# Substitutions in an antibody Fv against ribosome-binding factor A

The target is ribosome-binding factor A from Myxococcota: MADVKRSTRVAESLREELASLVSLELGDPRLVGVIIARVDLTDDLRFAKIYIRIMQTTVTEEDQKRALEGLARASGFLRREVTTRLSLRAAPELRFLYDAGQDARQRVEELLHEIDTDQKKKK

The starting Fv, with heavy (H:) and light (L:) chains each numbered sequentially: VH: DVQLKQSGPGLVQPSQSLSITCTVSGFLNDKYLLHWVRQSPGKGLEWLGVILGSDRVYYNAAFISRLTISKDNSKSQVFFKMNSLQANDTGIYYCGRWSLDDFSMYWGQGTSVTVSS VL: DIQMTQTTSSLSASLGDRVTISCRASQDIYEALNWYQQKPDGTVKLLIYYADELASGVPSRFSGSGSGTDYSLTISNLEQEDIATYFCQQIFKKQLTFGGGTKLEIK

Computed backbone of the complex, before any changes:
Amino acid sequence: MADVKRSTRVAESLREELASLVSLELGDPRLVGVIIARVDLTDDLRFAKIYIRIMQTTVTEEDQKRALEGLARASGFLRREVTTRLSLRAAPELRFLYDAGQDARQRVEELLHEIDTDQKKKK
Amino acid sequence: DVQLKQSGPGLVQPSQSLSITCTVSGFLNDKYLLHWVRQSPGKGLEWLGVILGSDRVYYNAAFISRLTISKDNSKSQVFFKMNSLQANDTGIYYCGRWSLDDFSMYWGQGTSVTVSS
Amino acid sequence: DIQMTQTTSSLSASLGDRVTISCRASQDIYEALNWYQQKPDGTVKLLIYYADELASGVPSRFSGSGSGTDYSLTISNLEQEDIATYFCQQIFKKQLTFGGGTKLEIK
């Protein structure tokens, strides 16, 4: 990866290690179906935004909150493990966020389509 | 109130299979997890496995070779089958429903299983 | 596997007492610990989840605390209905494990 920033390479490694820990090791039922979708890591490697999704047909705001609470409870373990596994000098701070972009954009597109259809029928 | 009704035989011969059906009444949705736990005089409580809303099952590693957990969502039933029972499998087998929303957990009254020679 | 130890297997107390039951994990479990009550008739109920969160419908005289490897359950005003065996369980790793239990009796 000759042209890729170090923070980008570390972010992908971080995503992979977090995905493994969450899916294979942690027993908290709130983490069931949680996917680590992407990681945005600062250039100094001190802060990471971890975007999650849930493998579920319909994902409510309550579902999102529950998953984020489970990750927050595990964050100390996750920070320690990824720091060790990636041989980092210091543990990055982890902030978990639900990746609502795909779900939200698709929902907005569906609503806009319904509005267009309704307006054409009225006319 | 949620009730978990367990059925299955109480007396099992050595090397035979144990089958228990857990039927969940009341409010059941796909956010519940169904655990199996047993309690024996010598070993206390042992977690045996859990089936998730996605039909994924996690087993206790000590039992995975002889235990199968499955479910039928349309009947609100969870099925427990354990093969090759021996005397040390004697105990009380519980199913439990764990809610992801509020962490409420209800256990069935248990199925007393005796493995006799 | 993470071993959960309740060193006190049996405990006697008087009505109205404050009672504390201990549980120790063989490694850090990051507060991922539940407490259960098993009544003499075999009925099992979740009391505390994640070390200190009171489960729905559980009286406020029950509380949990702890971190790292050391956890405790406290009953602040012991009542007759609290005669039971109390179990801790770690939910940190997928191979879930229970403590051996502490039987509580009223003098």

All structures and outcomes here come from computational prediction, and nothing was measured.

## Round 1: H:D30E + H:R56K

Neither H:D30 in CDR-H1 nor H:R56 in CDR-H2 makes steady contact with the target, whose residues are written without a prefix. With both substituted, predicted affinity rises sharply, and the pair becomes the baseline.

H:E30 packs against Q56 and T57 in a target loop and hydrogen-bonds to T57, including its backbone. Elsewhere, H:L100 gains a backbone hydrogen bond to R66, and L:F92 packs against A74. Glutamate's extra methylene probably brings the loop within reach. H:K56 still touches nothing, though its share of the gain is not isolated.

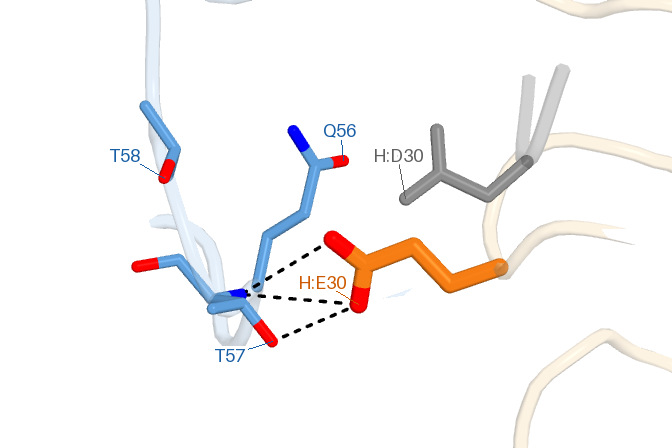
H:D30E beside Q56, T57 and T58, with the old side chain gray, the new one orange and target residues blue. Only one of the repeated predictions is pictured each time, with dashes for its possible hydrogen bonds; a bond that most other predictions lack is treated as absent in the text.

## Round 2: L:Y50S

L:Y50 in CDR-L2 packs against D28 and R30 and hydrogen-bonds to both. Serine here scores below the baseline and is dropped.

L:S50 hydrogen-bonds to R73 instead, while L:Y30 picks up packing with R73 and H:L100 with V32. These gains apparently do not make up for what the tyrosine supplied.

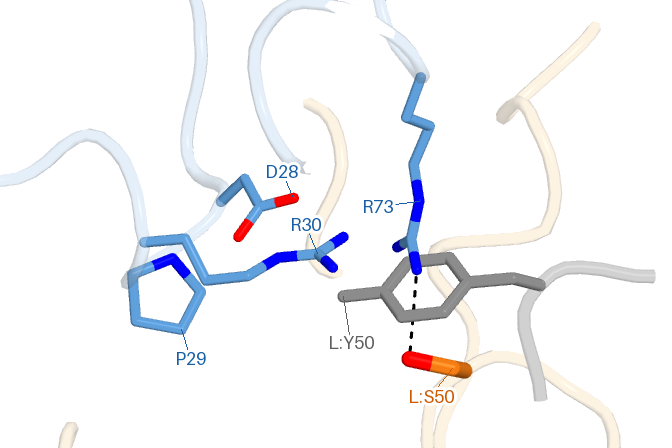
L:Y50S with target residues D28, P29, R30 and R73.

## Round 3: H:D102E + L:Y50W

H:D102 in CDR-H3 has no steady partner, while L:Y50 lies against D28 and R30. The pair is predicted to be damaging, so the baseline stands.

H:E102 finds no partner either. L:W50 keeps the packing and the D28 hydrogen bond and reaches R73, but loses the bond to R30. L:Y30, L:F92 and L:K93 lose packing with G76, A74 and F77, respectively. The larger ring may shift the light chain against this helix.

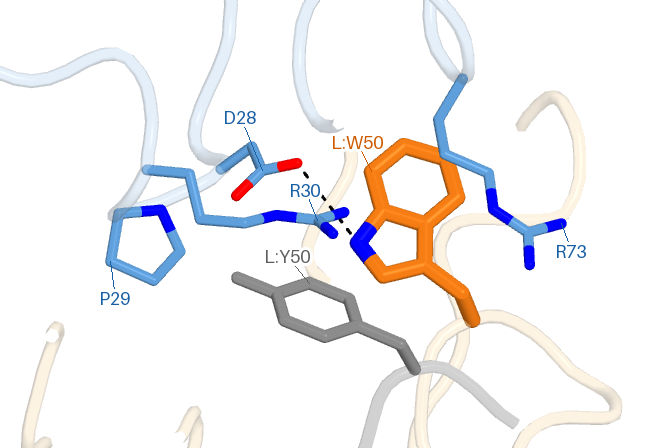
L:Y50W with target residues D28, P29, R30 and R73.

## Round 4: H:E30D + H:L33I

Both positions lie in CDR-H1, where H:E30 holds Q56 and T57 and H:L33 packs against P29. Predicted affinity falls, and neither substitution is kept.

H:D30 retains a hydrogen bond to T57 but loses the packing and the backbone bond. H:I33 still meets P29. This fits the idea that position 30 needs glutamate's length, although isoleucine's different branching could also cost something.

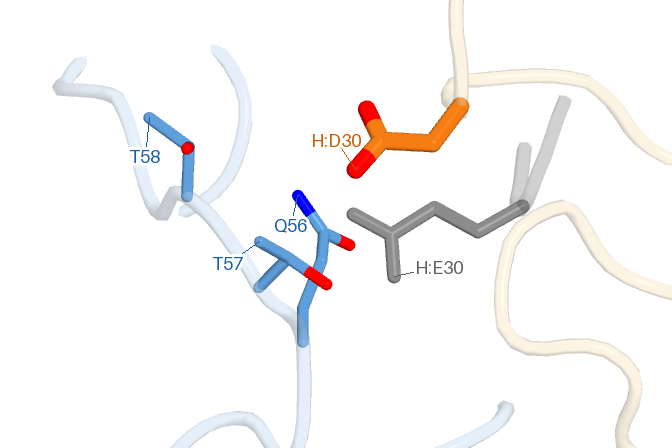
H:E30D with target residues Q56, T57 and T58.

## Round 5: H:K31L

H:K31 in CDR-H1 forms a salt bridge with the helical residue D63. Leucine scores far below the baseline and is discarded.

The variant cannot be placed reliably on the target, so there are no new contacts to read. Leucine has no charge to offer D63, which suggests that the salt bridge helps anchor the heavy chain.

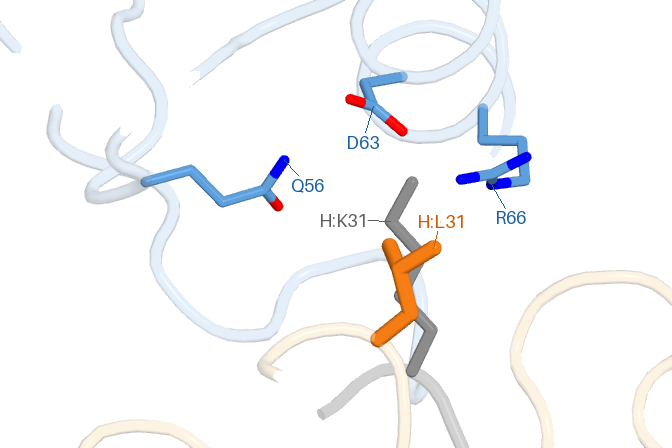
H:K31L with target residues Q56, D63 and R66.

## Round 6: H:L33N

H:L33 rests against the ring of P29. Asparagine is predicted to be severely damaging, and leucine stays.

No dependable binding arrangement emerges. Proline's nonpolar ring offers an amide little in return for shedding water. The milder loss in the isoleucine variant is consistent with a need for hydrophobic packing here.

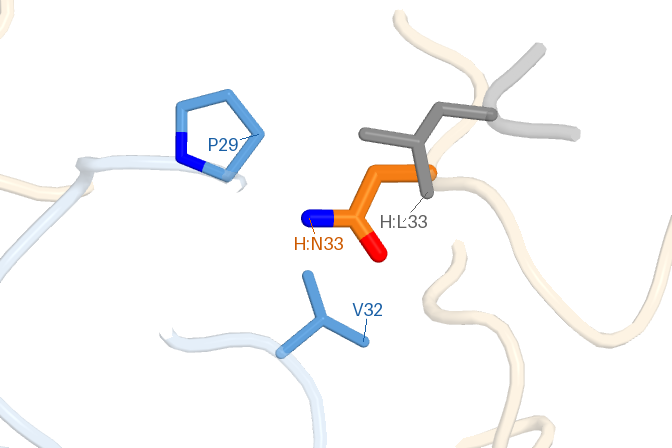
H:L33N with target residues P29 and V32.

## Round 7: L:Y30R + L:Y50T

L:Y30 in CDR-L1 packs against G76 and F77 and hydrogen-bonds to R80 and the F77 backbone. L:Y50 covers D28 and R30. Replacing both makes predicted affinity fall steeply, and the baseline is unchanged.

The position of the Fv becomes uncertain. Both aromatic rings are gone, and arginine may be repelled by R73 and R80, but the two effects cannot be separated.

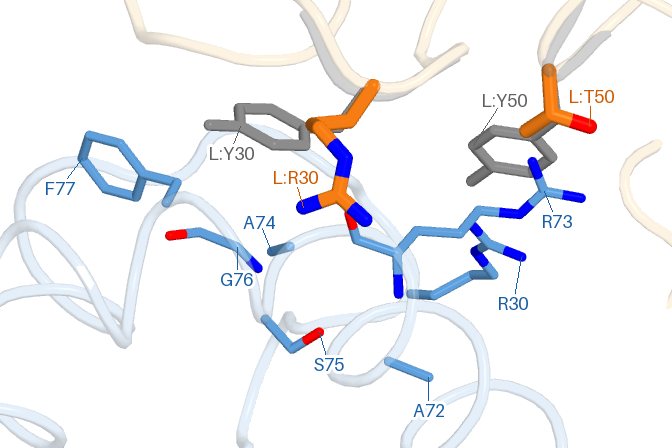
L:Y30R + L:Y50T overlaid on the baseline pose, with target residues R30 and A72 through F77.

## Round 8: H:L34F + L:K94T

H:L34 in CDR-H1 makes no steady target contact. L:K94 in CDR-L3 packs against L24 and E25, hydrogen-bonds to the S23 and L26 backbone, and pairs its own backbone with that of E25. The variant scores below the baseline and is set aside.

L:T94 hydrogen-bonds to the backbone from L24 to L26 but loses the packing. H:F34 touches no target residue, yet its neighbor H:L33 loses P29, perhaps because the added bulk shifts the loop. Either loss could matter.

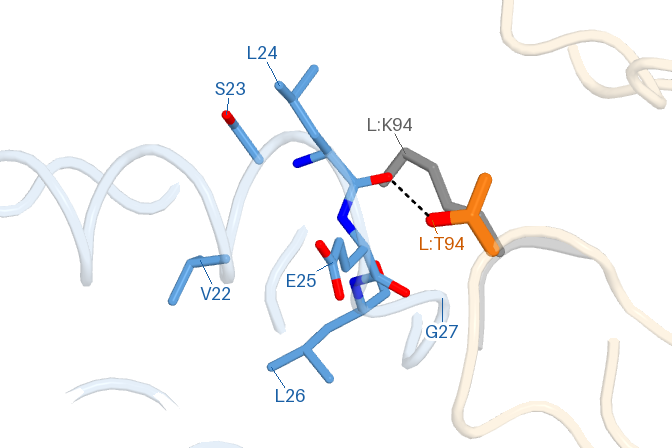
L:K94T with target residues V22 through G27.

## Round 9: L:Y50N + L:K94S

L:Y50 engages D28 and R30, and L:K94 runs alongside S23 to L26. This pair is predicted to be tolerated, scoring about level with the baseline, and is not adopted.

L:N50 hydrogen-bonds to R73, and L:S94 keeps its packing and backbone pairing with E25 while bonding to the L24 backbone. L:A32 gains packing with R73, and L:Y30 loses G76. Neither original side chain is therefore indispensable. The contacts do not explain why asparagine here fares better than serine did at L:50, and the accompanying substitution may compensate.

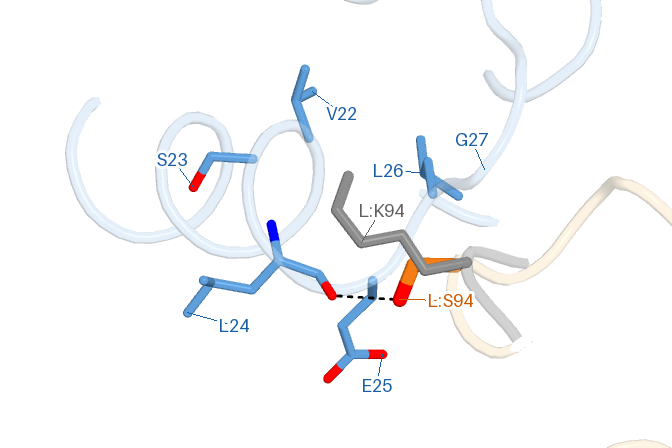
L:K94S with target residues V22 through G27.

## Round 10: H:W98Y

H:W98 in CDR-H3 packs against P29. Tyrosine is predicted to be strongly advantageous and joins the baseline.

H:Y98 preserves the aromatic contact with proline. L:I91 now packs against P29 too, and L:E31 forms a salt bridge with R73. The smaller ring plausibly lets the light chain settle closer. Because this substitution comes alone, the gain can be assigned to it.

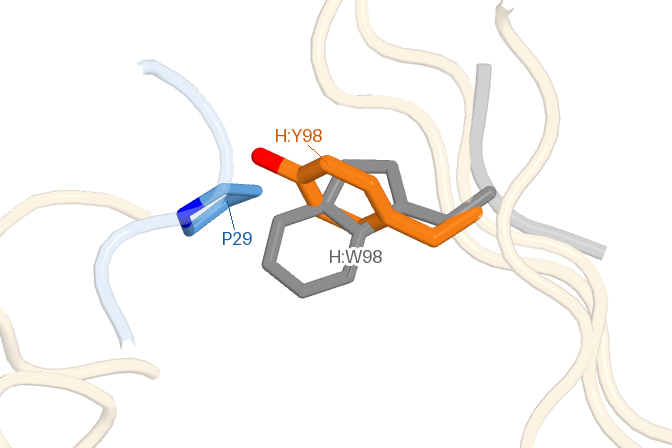
H:W98Y with target residue P29.

## Round 11: L:I91L + L:F92Y

These CDR-L3 residues make backbone-to-backbone hydrogen bonds, L:I91 with D28 and L:F92 with G27. L:I91 also packs against P29, and L:F92 against L26, A74 and F77. The variant scores far below the baseline, so both originals remain.

The modelled complex is too uncertain to interpret. Altered branching could disturb the backbone pairing, or the added hydroxyl could suit the nonpolar patch poorly. Even conservative substitutions can be costly in a close fit.

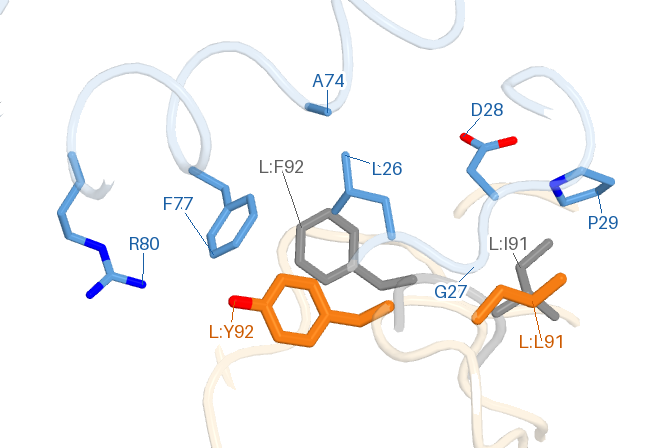
L:I91L + L:F92Y with target residues L26 through P29, A74, F77 and R80.

## Round 12: H:D101P + L:Y50Q

H:D101 in CDR-H3 sits near the like-charged D63, and L:Y50 still contacts D28 and R30. Predicted affinity falls a long way, and the pair is rejected.

H:P101 only grazes R66, and L:Q50 scarcely reaches R30. Any relief from charge repulsion seems outweighed by the lost tyrosine contacts or by proline's constraint on the loop.

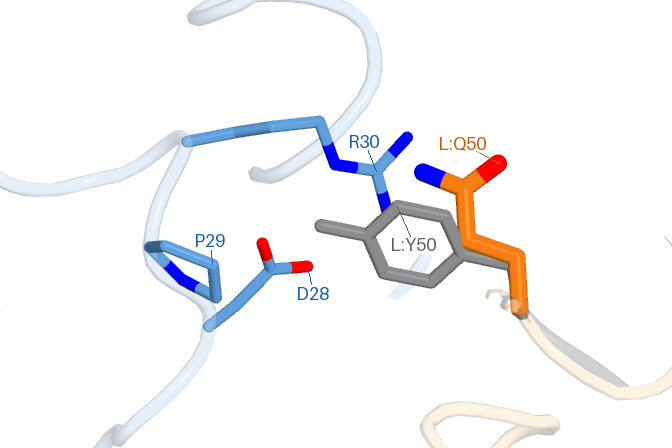
L:Y50Q with target residues D28, P29 and R30.

## Round 13: H:L52D + H:F103D

H:L52 in CDR-H2 just brushes V32, while H:F103 in CDR-H3 packs against R30 and R66. The double aspartate variant scores above the baseline and replaces it.

H:D103 forms a salt bridge with R30, and H:D52 packs against V32, although L:K93 loses its salt bridge with E25. An acid near these arginines is an appealing explanation, but neither substitution is tested alone.

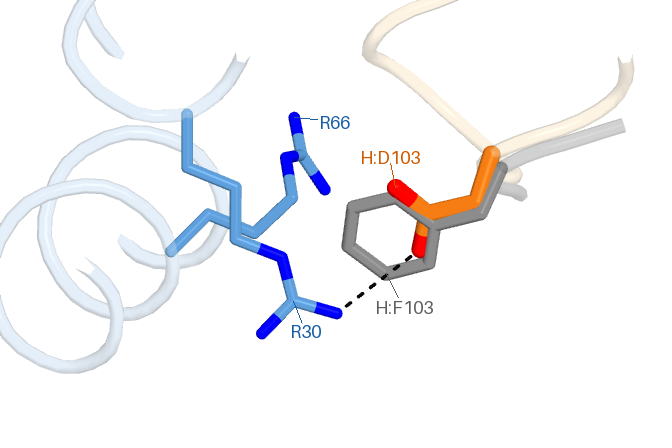
H:F103D with target residues R30 and R66.

## Round 14: L:E31W + L:F92R

L:E31 in CDR-L1 now has only marginal contact with R73, and L:F92 sits against L26, A74 and F77. The combination is predicted to be highly damaging and is not carried forward.

The prediction yields no trustworthy placement. Arginine would bring charge into a nonpolar patch, while tryptophan adds bulk and removes an acid near R73. Either could be responsible.

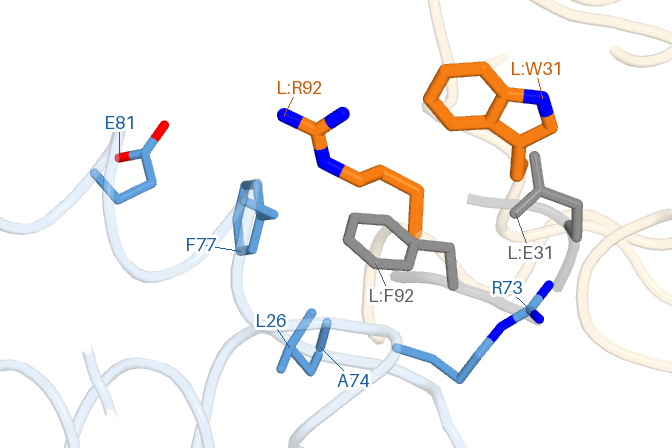
L:E31W + L:F92R with target residues L26, R73, A74, F77 and E81.

## Round 15: L:Y50I + L:F92Y

In this baseline, L:Y50 hydrogen-bonds to D28 and packs against D28, R30 and R73, while L:F92 keeps its nonpolar patch. Predicted affinity falls sharply, leaving the baseline in place.

L:I50 retains only R73. L:Y92 keeps L26, F77 and the G27 backbone bond but loses A74. These losses probably outweigh a new salt bridge from H:D103 to R66 and the easing of repulsion between H:K31 and R66.

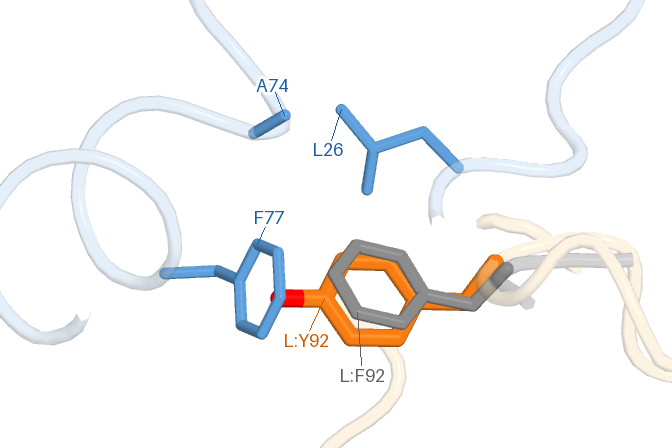
L:F92Y with target residues L26, A74 and F77.

## The resulting design

The best design is the round 13 baseline, carrying H:D30E + H:L52D + H:R56K + H:W98Y + H:F103D. It scores far above the starting Fv, with a confidently predicted interface.

Its sequences are: VH: DVQLKQSGPGLVQPSQSLSITCTVSGFLNEKYLLHWVRQSPGKGLEWLGVIDGSDKVYYNAAFISRLTISKDNSKSQVFFKMNSLQANDTGIYYCGRYSLDDDSMYWGQGTSVTVSS VL: DIQMTQTTSSLSASLGDRVTISCRASQDIYEALNWYQQKPDGTVKLLIYYADELASGVPSRFSGSGSGTDYSLTISNLEQEDIATYFCQQIFKKQLTFGGGTKLEIK

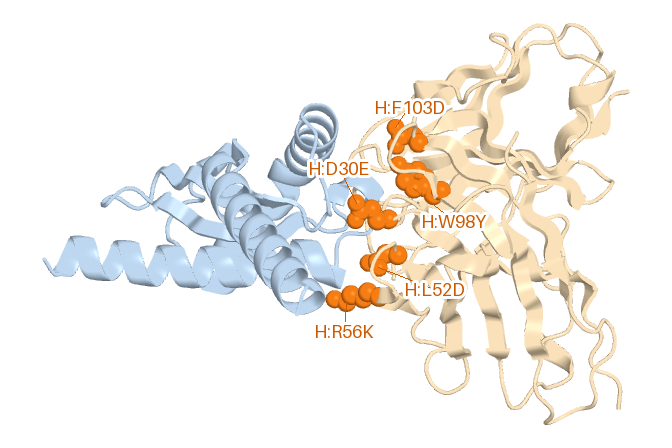
The whole final complex, with the target pale blue, the binder pale orange and side chains that differ from the start as orange spheres.

## What this target wants from a binder

The predictions favor nonpolar packing around P29, with leucine at H:33 and tyrosine in preference to tryptophan at H:98. Around that center, they favor glutamate at H:30 to reach Q56 and T57, and lysine at H:31 to pair with D63. Aspartates at H:52 and H:103 are favored as a pair, with H:D103 facing R30 and the original H:D101 facing R66.

On the light chain, L:I91, L:F92 and L:K94 pair with the target backbone between E25 and D28. Phenylalanine at L:92 fits L26, A74 and F77, and tyrosine at L:30 also packs against F77. Tyrosine is the best-supported choice at L:50, although asparagine is tolerated alongside L:K94S.

The predictions argue against removing the charge at H:31 or placing a polar residue at H:33. They also discourage hydroxyl or charged groups at L:92, though those were only tried with other substitutions. A new hydrogen bond or salt bridge does not guarantee a predicted gain when existing packing is lost.